Engineer: The target is an HNH nuclease domain-containing protein from Pseudomonas: MQHTDKAIAEFDPDFFRYSERFYYDPVSGFLFWKHTGNKNWDQKYANKLAGCLHTDKGCGKCYYIVSVKGLCTTKKQHRIIFLLMTGRWPKHIDHINGNGADNRWCNLREVSWAENSKNYARRSDNKSGVPGIYIRAGRYRVIAKEGGRAIGLGTFNHLFDAACVKKSHEARNGYHANHGRSSGIFDRAAIEAAGVTVRG

The starting design is a 74-residue minibinder: MTKEELVEQIIKELKELIKEAKEKGKEGFIEELLKENVKLGKAIREKGVKNVSNKKLERLILMYYAGNDMLAFQ

In silico complex, binder last:
Amino acid sequence: MQHTDKAIAEFDPDFFRYSERFYYDPVSGFLFWKHTGNKNWDQKYANKLAGCLHTDKGCGKCYYIVSVKGLCTTKKQHRIIFLLMTGRWPKHIDHINGNGADNRWCNLREVSWAENSKNYARRSDNKSGVPGIYIRAGRYRVIAKEGGRAIGLGTFNHLFDAACVKKSHEARNGYHANHGRSSGIFDRAAIEAAGVTVRG
Amino acid sequence: MTKEELVEQIIKELKELIKEAKEKGKEGFIEELLKENVKLGKAIREKGVKNVSNKKLERLILMYYAGNDMLAFQ
Repeated sequence: MQHTDKAIAEFDPDFFRYSERFYYDPVSGFLFWKHTGNKNWDQKYANKLAGCLHTDKGCGKCYYIVSVKGLCTTKKQHRIIFLLMTGRWPKHIDHINGNGADNRWCNLREVSWAENSKNYARRSDNKSGVPGIYIRAGRYRVIAKEGGRAIGLGTFNHLFDAACVKKSHEARNGYHANHGRSSGIFDRAAIEAAGVTVRG
Repeated sequence: MTKEELVEQIIKELKELIKEAKEKGKEGFIEELLKENVKLGKAIREKGVKNVSNKKLERLILMYYAGNDMLAFQ
């Protein structure tokens, strides 16, 4: 049917080309070379870090780049990462903590140049990578939504302990696991204010 | 929810995400990432949660949410 062809074409063809060459680890932020079938090349490069760190002479910003013969030259790795993670080339990518060498998935965000930059100007590196769990002084604070307002569920030394509390609350109050996705309902400013009232 | 229960829930939900990815024709890295995280979850279950490092548990939950984000783009 004509409509199924549209759904199949949602991924940029480059997604498949790059997926053949790279493996991305969202937790470490590192991009790795895949096997190519060429014994000599694979022995030297397969499963090793791709590319290198580049420092922009003009502004001093750092970011990882990579070149692949027949595919790209001096390409920013965070752009490849978004292609791999979303199936399409991004417009502009922002490193949430301001460190262009930190390509962990939790530190990358696509931004529209027309978007309100107020939220981005106030961002910090306090994101844990799990919605509703924030880093405060090296510990993990759990914020949940009840009745449209944010409440604190405690503070924990380890992320997985915080995640257990978050998931317990979701099971009691949310009916269904939404695969842990927040609907993005909480205002960032309101969540930060509510963190002052966290009981744990 | 105990740590053991969360590991089991993550494994179950990852398998559901893999089925969703295949039904939607999402190939390549998405399926690879989800399958690698299932392997991690099963390894943690086999050794027992108390016998693995907190970094390994952290990796499991972070990989799970990364995979969730990949499919939410749909």

How does it sit?

Analyst: Every structure and outcome here is computed, and none is measured in an assay. Binder helix 1 lies along the target helix bearing F160 and K167. Helix 2 meets target Y23, Y24 and P26. Helix 3 runs from target L159 past V27 and V130 to W105.

Engineer: The first mutant has E58I and I61E. Binder E58 touches target L159, and I61 rests on L159, F160 and A163. What happens?

Analyst: The pair is predicted to weaken binding greatly, so the starting design remains the parent sequence. No reliable pose emerges. Putting a carboxylate against that nonpolar patch is the likelier cost, though neither change is isolated.

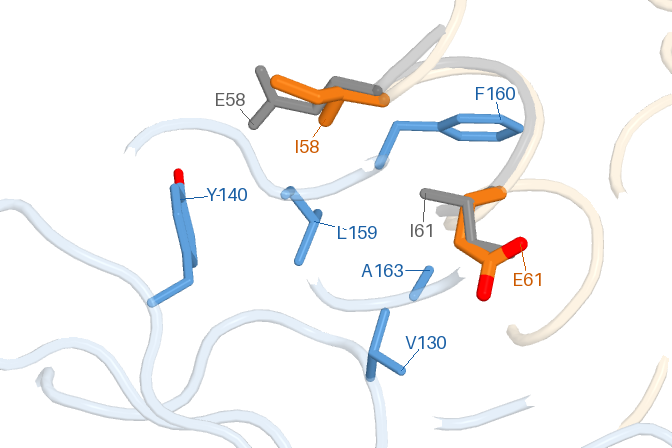
E58I and I61E near target L159, F160 and A163, with old side chains gray, new ones orange and target residues blue. Dashes in these pictures mark polar contacts in a single prediction; the discussion ignores those that don't recur across predictions.

Engineer: What about E13D with A66M? Binder E13 forms a salt bridge with target K167, and A66 sits against P26.

Analyst: Binding is predicted to weaken. D13 only grazes target K167 and A177, M66 meets V196, and the binder shifts, losing packing on Y24, P26 and V27. Aspartate may be too short for the bridge, and methionine too bulky beside P26.

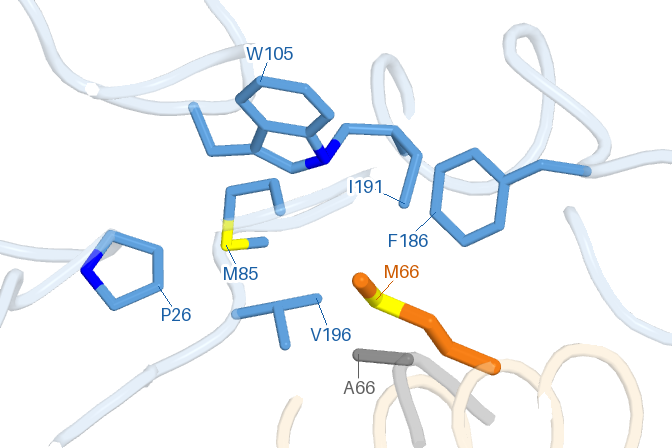
A66M with target P26, W105 and V196.

Engineer: And F29W with L33V? Binder F29 nestles among target Y23, Y24, L84 and M85, while L33 touches P26.

Analyst: These are predicted to impair binding. The binder moves, taking W29 to target H92 and V33 to W113, and gives up contacts with D25, P26 and V27. The original site probably fits the original shapes better.

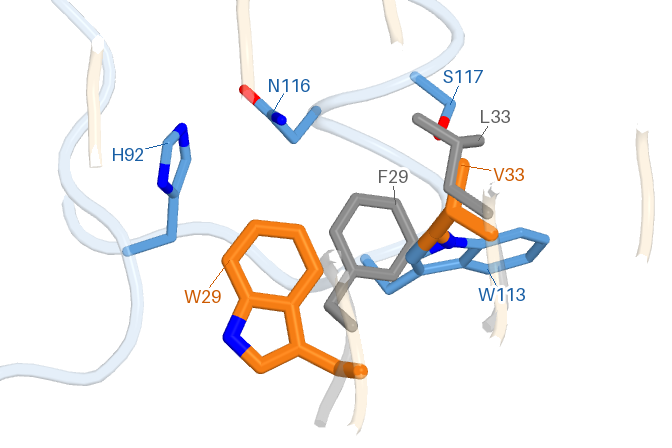
F29W and L33V with target H92 and W113.

Engineer: Next come E31L and N68Y. Binder E31 has no lasting contact. N68 lies against target H179 and R181, hydrogen-bonding to the H179 backbone.

Analyst: This mutant is predicted to strengthen binding and becomes the parent sequence. Neither new residue holds a steady contact. Elsewhere, binder I30 gains target F15, and Y64 packs and hydrogen-bonds with K167, which loses its bridge to E13. The benefit may be indirect.

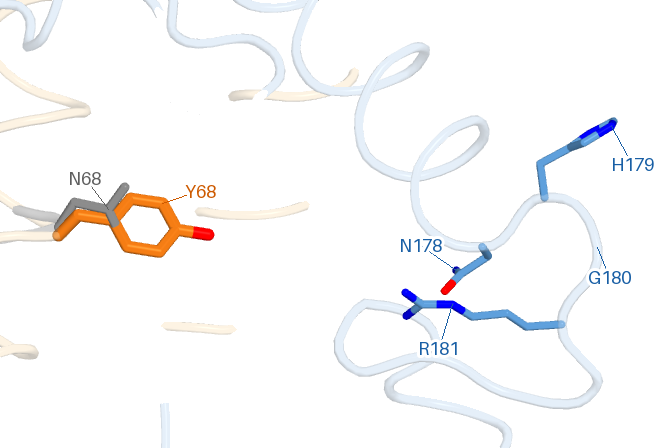
N68Y with target N178, H179 and R181.

Engineer: How do L33Q and R59Q fare? Binder L33 leans on target P26, and R59 pairs with D25.

Analyst: They are predicted to impair binding severely. The binder adopts another pose, with neither glutamine engaged. Losing a nonpolar contact and a charge pair together probably releases this target loop.

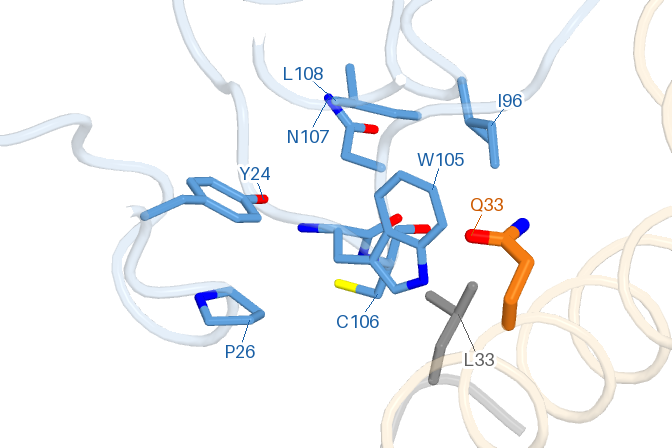
L33Q with target Y24, P26 and W105.

Engineer: Take K3N with M70F. Binder K3 lies on target F160 and forms a salt bridge with D161; M70 touches M85.

Analyst: Together they are predicted to weaken binding. N3 touches target F160 and C164 and hydrogen-bonds to D161, while F70 reaches F11, M85 and T86. However, binder I30, D69 and F73 lose packing on target F11, W105 and F82, respectively. The missing charge or crowding by the ring could be responsible.

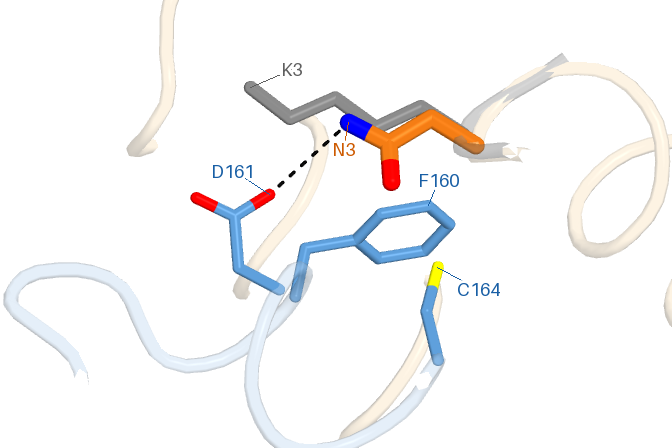
K3N with target F160, D161 and C164.

Engineer: What of Y65R and A66I? Binder Y65 lies against target V130, P131 and K166, and A66 against P26.

Analyst: Binding is predicted to weaken sharply. There is no dependable pose to read. Plausibly, arginine brings an unwelcome positive charge near target K166, and isoleucine crowds a spot suited to alanine.

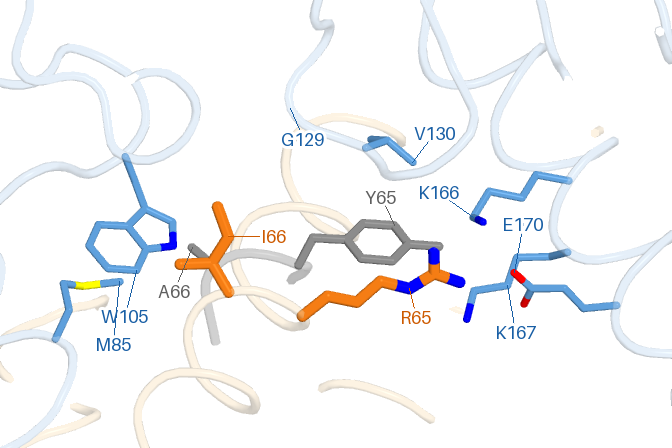
Y65R and A66I with target V130, K166 and W105.

Engineer: Now L60Y and L62F. Binder L60 just brushes target F160, and L62 fits among V27, G129 and L159.

Analyst: The added rings are predicted to impair binding. In a different pose, Y60 meets target F160, and F62 keeps G129 but otherwise lies on F186, I191, A194 and V196. The leucine's original niche may be too tight for a ring.

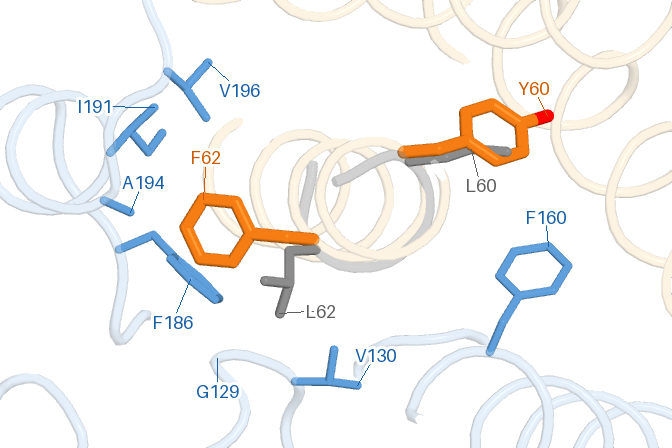
L60Y and L62F with target G129, F160 and F186.

Engineer: And L57K with L60F? Binder L57 rests on target F160, which L60 only skims.

Analyst: This pair is predicted to weaken binding. K57 still touches target F160, but F60 finds no steady partner. Despite gains such as the restored bridge from binder E13 to target K167, binder L6, I10 and I61 each lose some packing. Leucines seem to suit this nonpolar surface better.

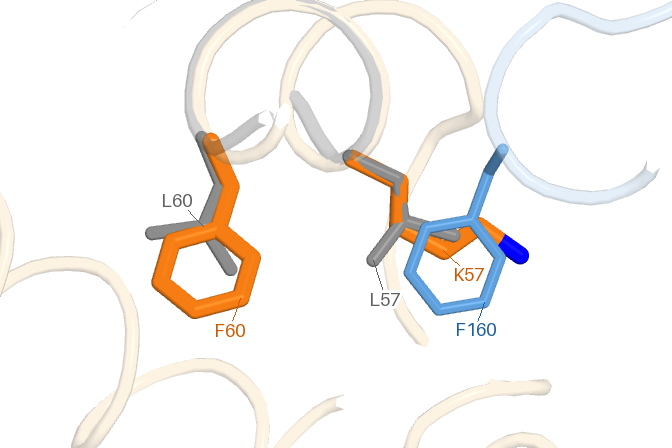
L57K and L60F with target F160.

Engineer: Consider F29I and Y65I. Binder F29 now contacts target F15, Y23, Y24 and L84, with a backbone hydrogen bond to S19. Y65 covers V130, P131 and K166.

Analyst: The mutant is predicted to impair binding heavily. The pose shifts, leaving I29 with only target L84 and I65 with only V130. Being hydrophobic is apparently insufficient, as isoleucine lacks a ring's reach and flat face.

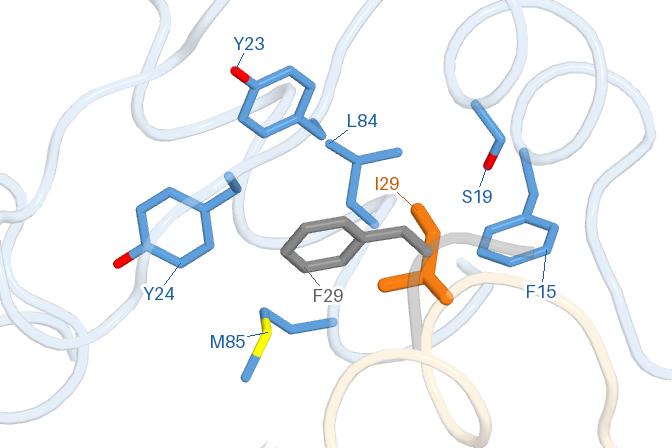
F29I with target F15, Y23, Y24 and L84.

Engineer: What do I30Y and L57F do? Binder I30 touches target F11 and F15, and L57 touches F160.

Analyst: They are predicted to weaken binding. F57 stays on target F160 and Y30 keeps F15, but both Y30 and binder Q74 are left without F11. Rigid rings may fit these places less well than aliphatic chains.

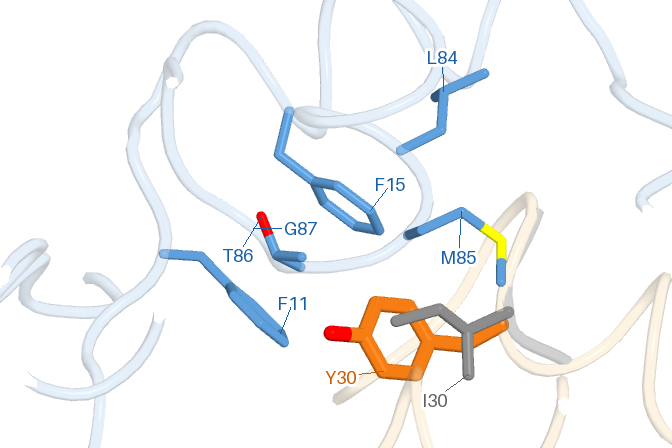
I30Y with target F11, F15 and M85.

Engineer: Then E13Q with Y65Q? Binder E13 now hardly reaches target K167, while Y65 sits on V130, P131 and K166.

Analyst: Binding is predicted to weaken drastically, and no trustworthy pose results. Since E13 contributes little contact, the lost tyrosine is the main suspect, in keeping with the arginine and isoleucine mutants at 65.

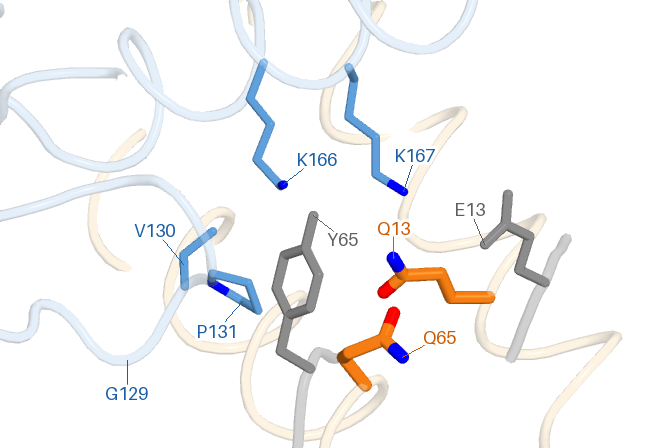
E13Q and Y65Q with target V130, P131, K166 and K167.

Engineer: How about G28S and M63I? Binder G28 grazes target F15 and S19, and M63 lies over P26 and V27.

Analyst: These changes are predicted to impair binding. S28 touches target F15 and I63 keeps P26 and V27, but the binder shifts. Its F29 loses the bond to target S19, and its I30 leaves F11 and F15. The binder loop may need glycine's flexibility, though branching at 63 could also matter.

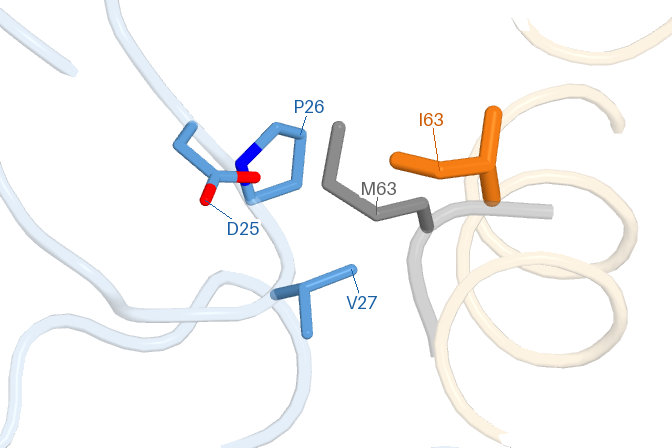
M63I with target D25, P26 and V27.

Engineer: And R59K with M63K? Binder R59 bridges to target D25, beside M63 on P26 and V27.

Analyst: The two lysines are predicted to weaken binding greatly. The binder sits differently, and neither makes a stable contact. Lysine keeps the charge at 59 but lacks arginine's forked hydrogen-bonding tip, and at 63 it probably suits the nonpolar surface poorly.

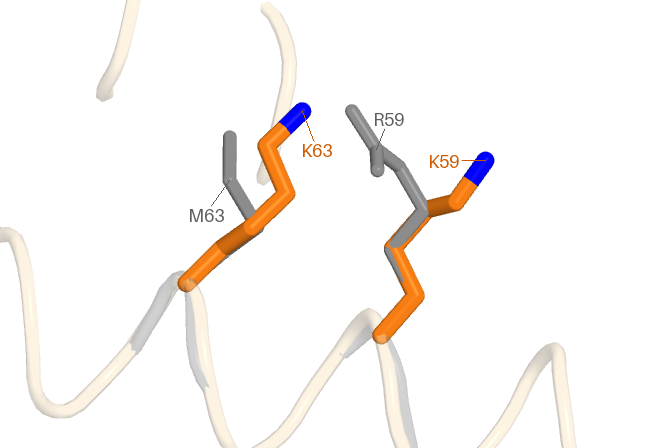
M63K and R59K in close-up.

Engineer: What follows from I30M and F73Y? Binder I30 contacts target F11 and F15; F73 contacts F82, T86 and W105.

Analyst: They are predicted to improve binding, and both join the parent sequence. M30 keeps its partners and adds target M85 and T86. Y73 keeps its packing and adds a backbone hydrogen bond with target R88. Methionine's flexible reach may fill space that isoleucine and tyrosine cannot, but either change could supply the gain.

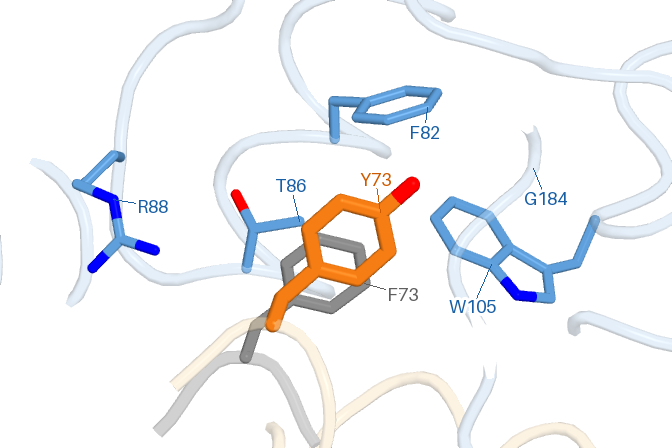
F73Y with target F82, T86, R88 and W105.

Engineer: Take E20A and Y68L. Binder E20 has no steady partner, and Y68 now lies against target A177, N178 and R181.

Analyst: This pair is predicted to strengthen binding, giving a new parent sequence. A20 makes no steady contact, and L68 only brushes target I191. Binder L33 gains target M85 and E36 gains Y23, while I10 and Y64 lose some packing. Alanine and leucine both favor helices, which may help, but the contacts offer no clear explanation.

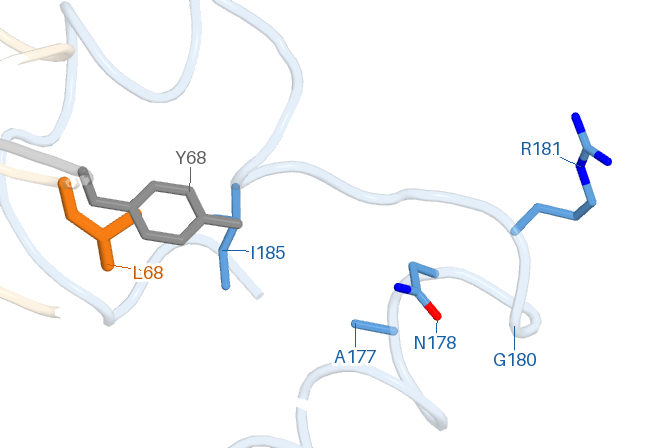
Y68L with target A177, N178 and R181.

Engineer: What about R59K with I61W? Binder R59 pairs with target D25 and touches V27. I61 sits among V130, L159, F160 and A163.

Analyst: The mutant is predicted to impair binding markedly. K59 again has no stable partner. W61 keeps the isoleucine's contacts and adds target K167, but the pose shifts, and binder L62 and Y65 lose target G129 and K166, respectively. The lost bridge and tryptophan's bulk are both plausible causes.

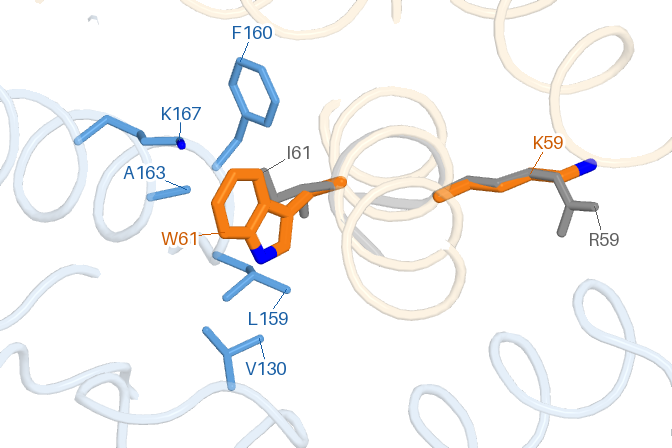
I61W and R59K with target V130, L159, F160 and K167.

Engineer: Which design is best overall?

Analyst: The one carrying E20A, I30M, E31L, N68L and F73Y is predicted to strengthen binding greatly over the start, with a confidently modelled interface. Its sequence is: MTKEELVEQIIKELKELIKAAKEKGKEGFMLELLKENVKLGKAIREKGVKNVSNKKLERLILMYYAGLDMLAYQ

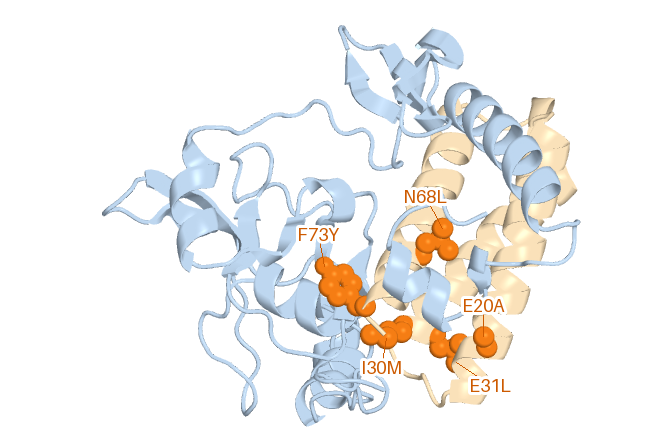
The final complex, with the target pale blue, the binder pale orange and side chains that differ from the start as orange spheres.

Engineer: So what does this target want from a binder?

Analyst: The predictions favor nonpolar packing on neighboring patches. Around target L159, F160 and A163, that means aliphatic binder residues: L6, V7, L57, I61 and L62. Around target F11, F15, Y23 and M85, it means the ring of binder F29 and a flexible M30. Target P26 takes binder L33, M63 and a small A66. Binder Y65 supplies a ring against target V130, P131 and K166, and Y73 another against T86 and W105.

The favored charge pairs are binder R59 with target D25 and binder K3 with target D161. Binder positions 20, 31 and 68 accept nonpolar residues while making little contact.

Because the changes come in pairs, single assignments remain inferences. Still, the predictions argue most strongly against replacing binder R59, even with lysine, or I61 or Y65. They also disfavor charges on the nonpolar patches and extra bulk at binder positions 29, 60, 62 and 66, even where it adds contacts.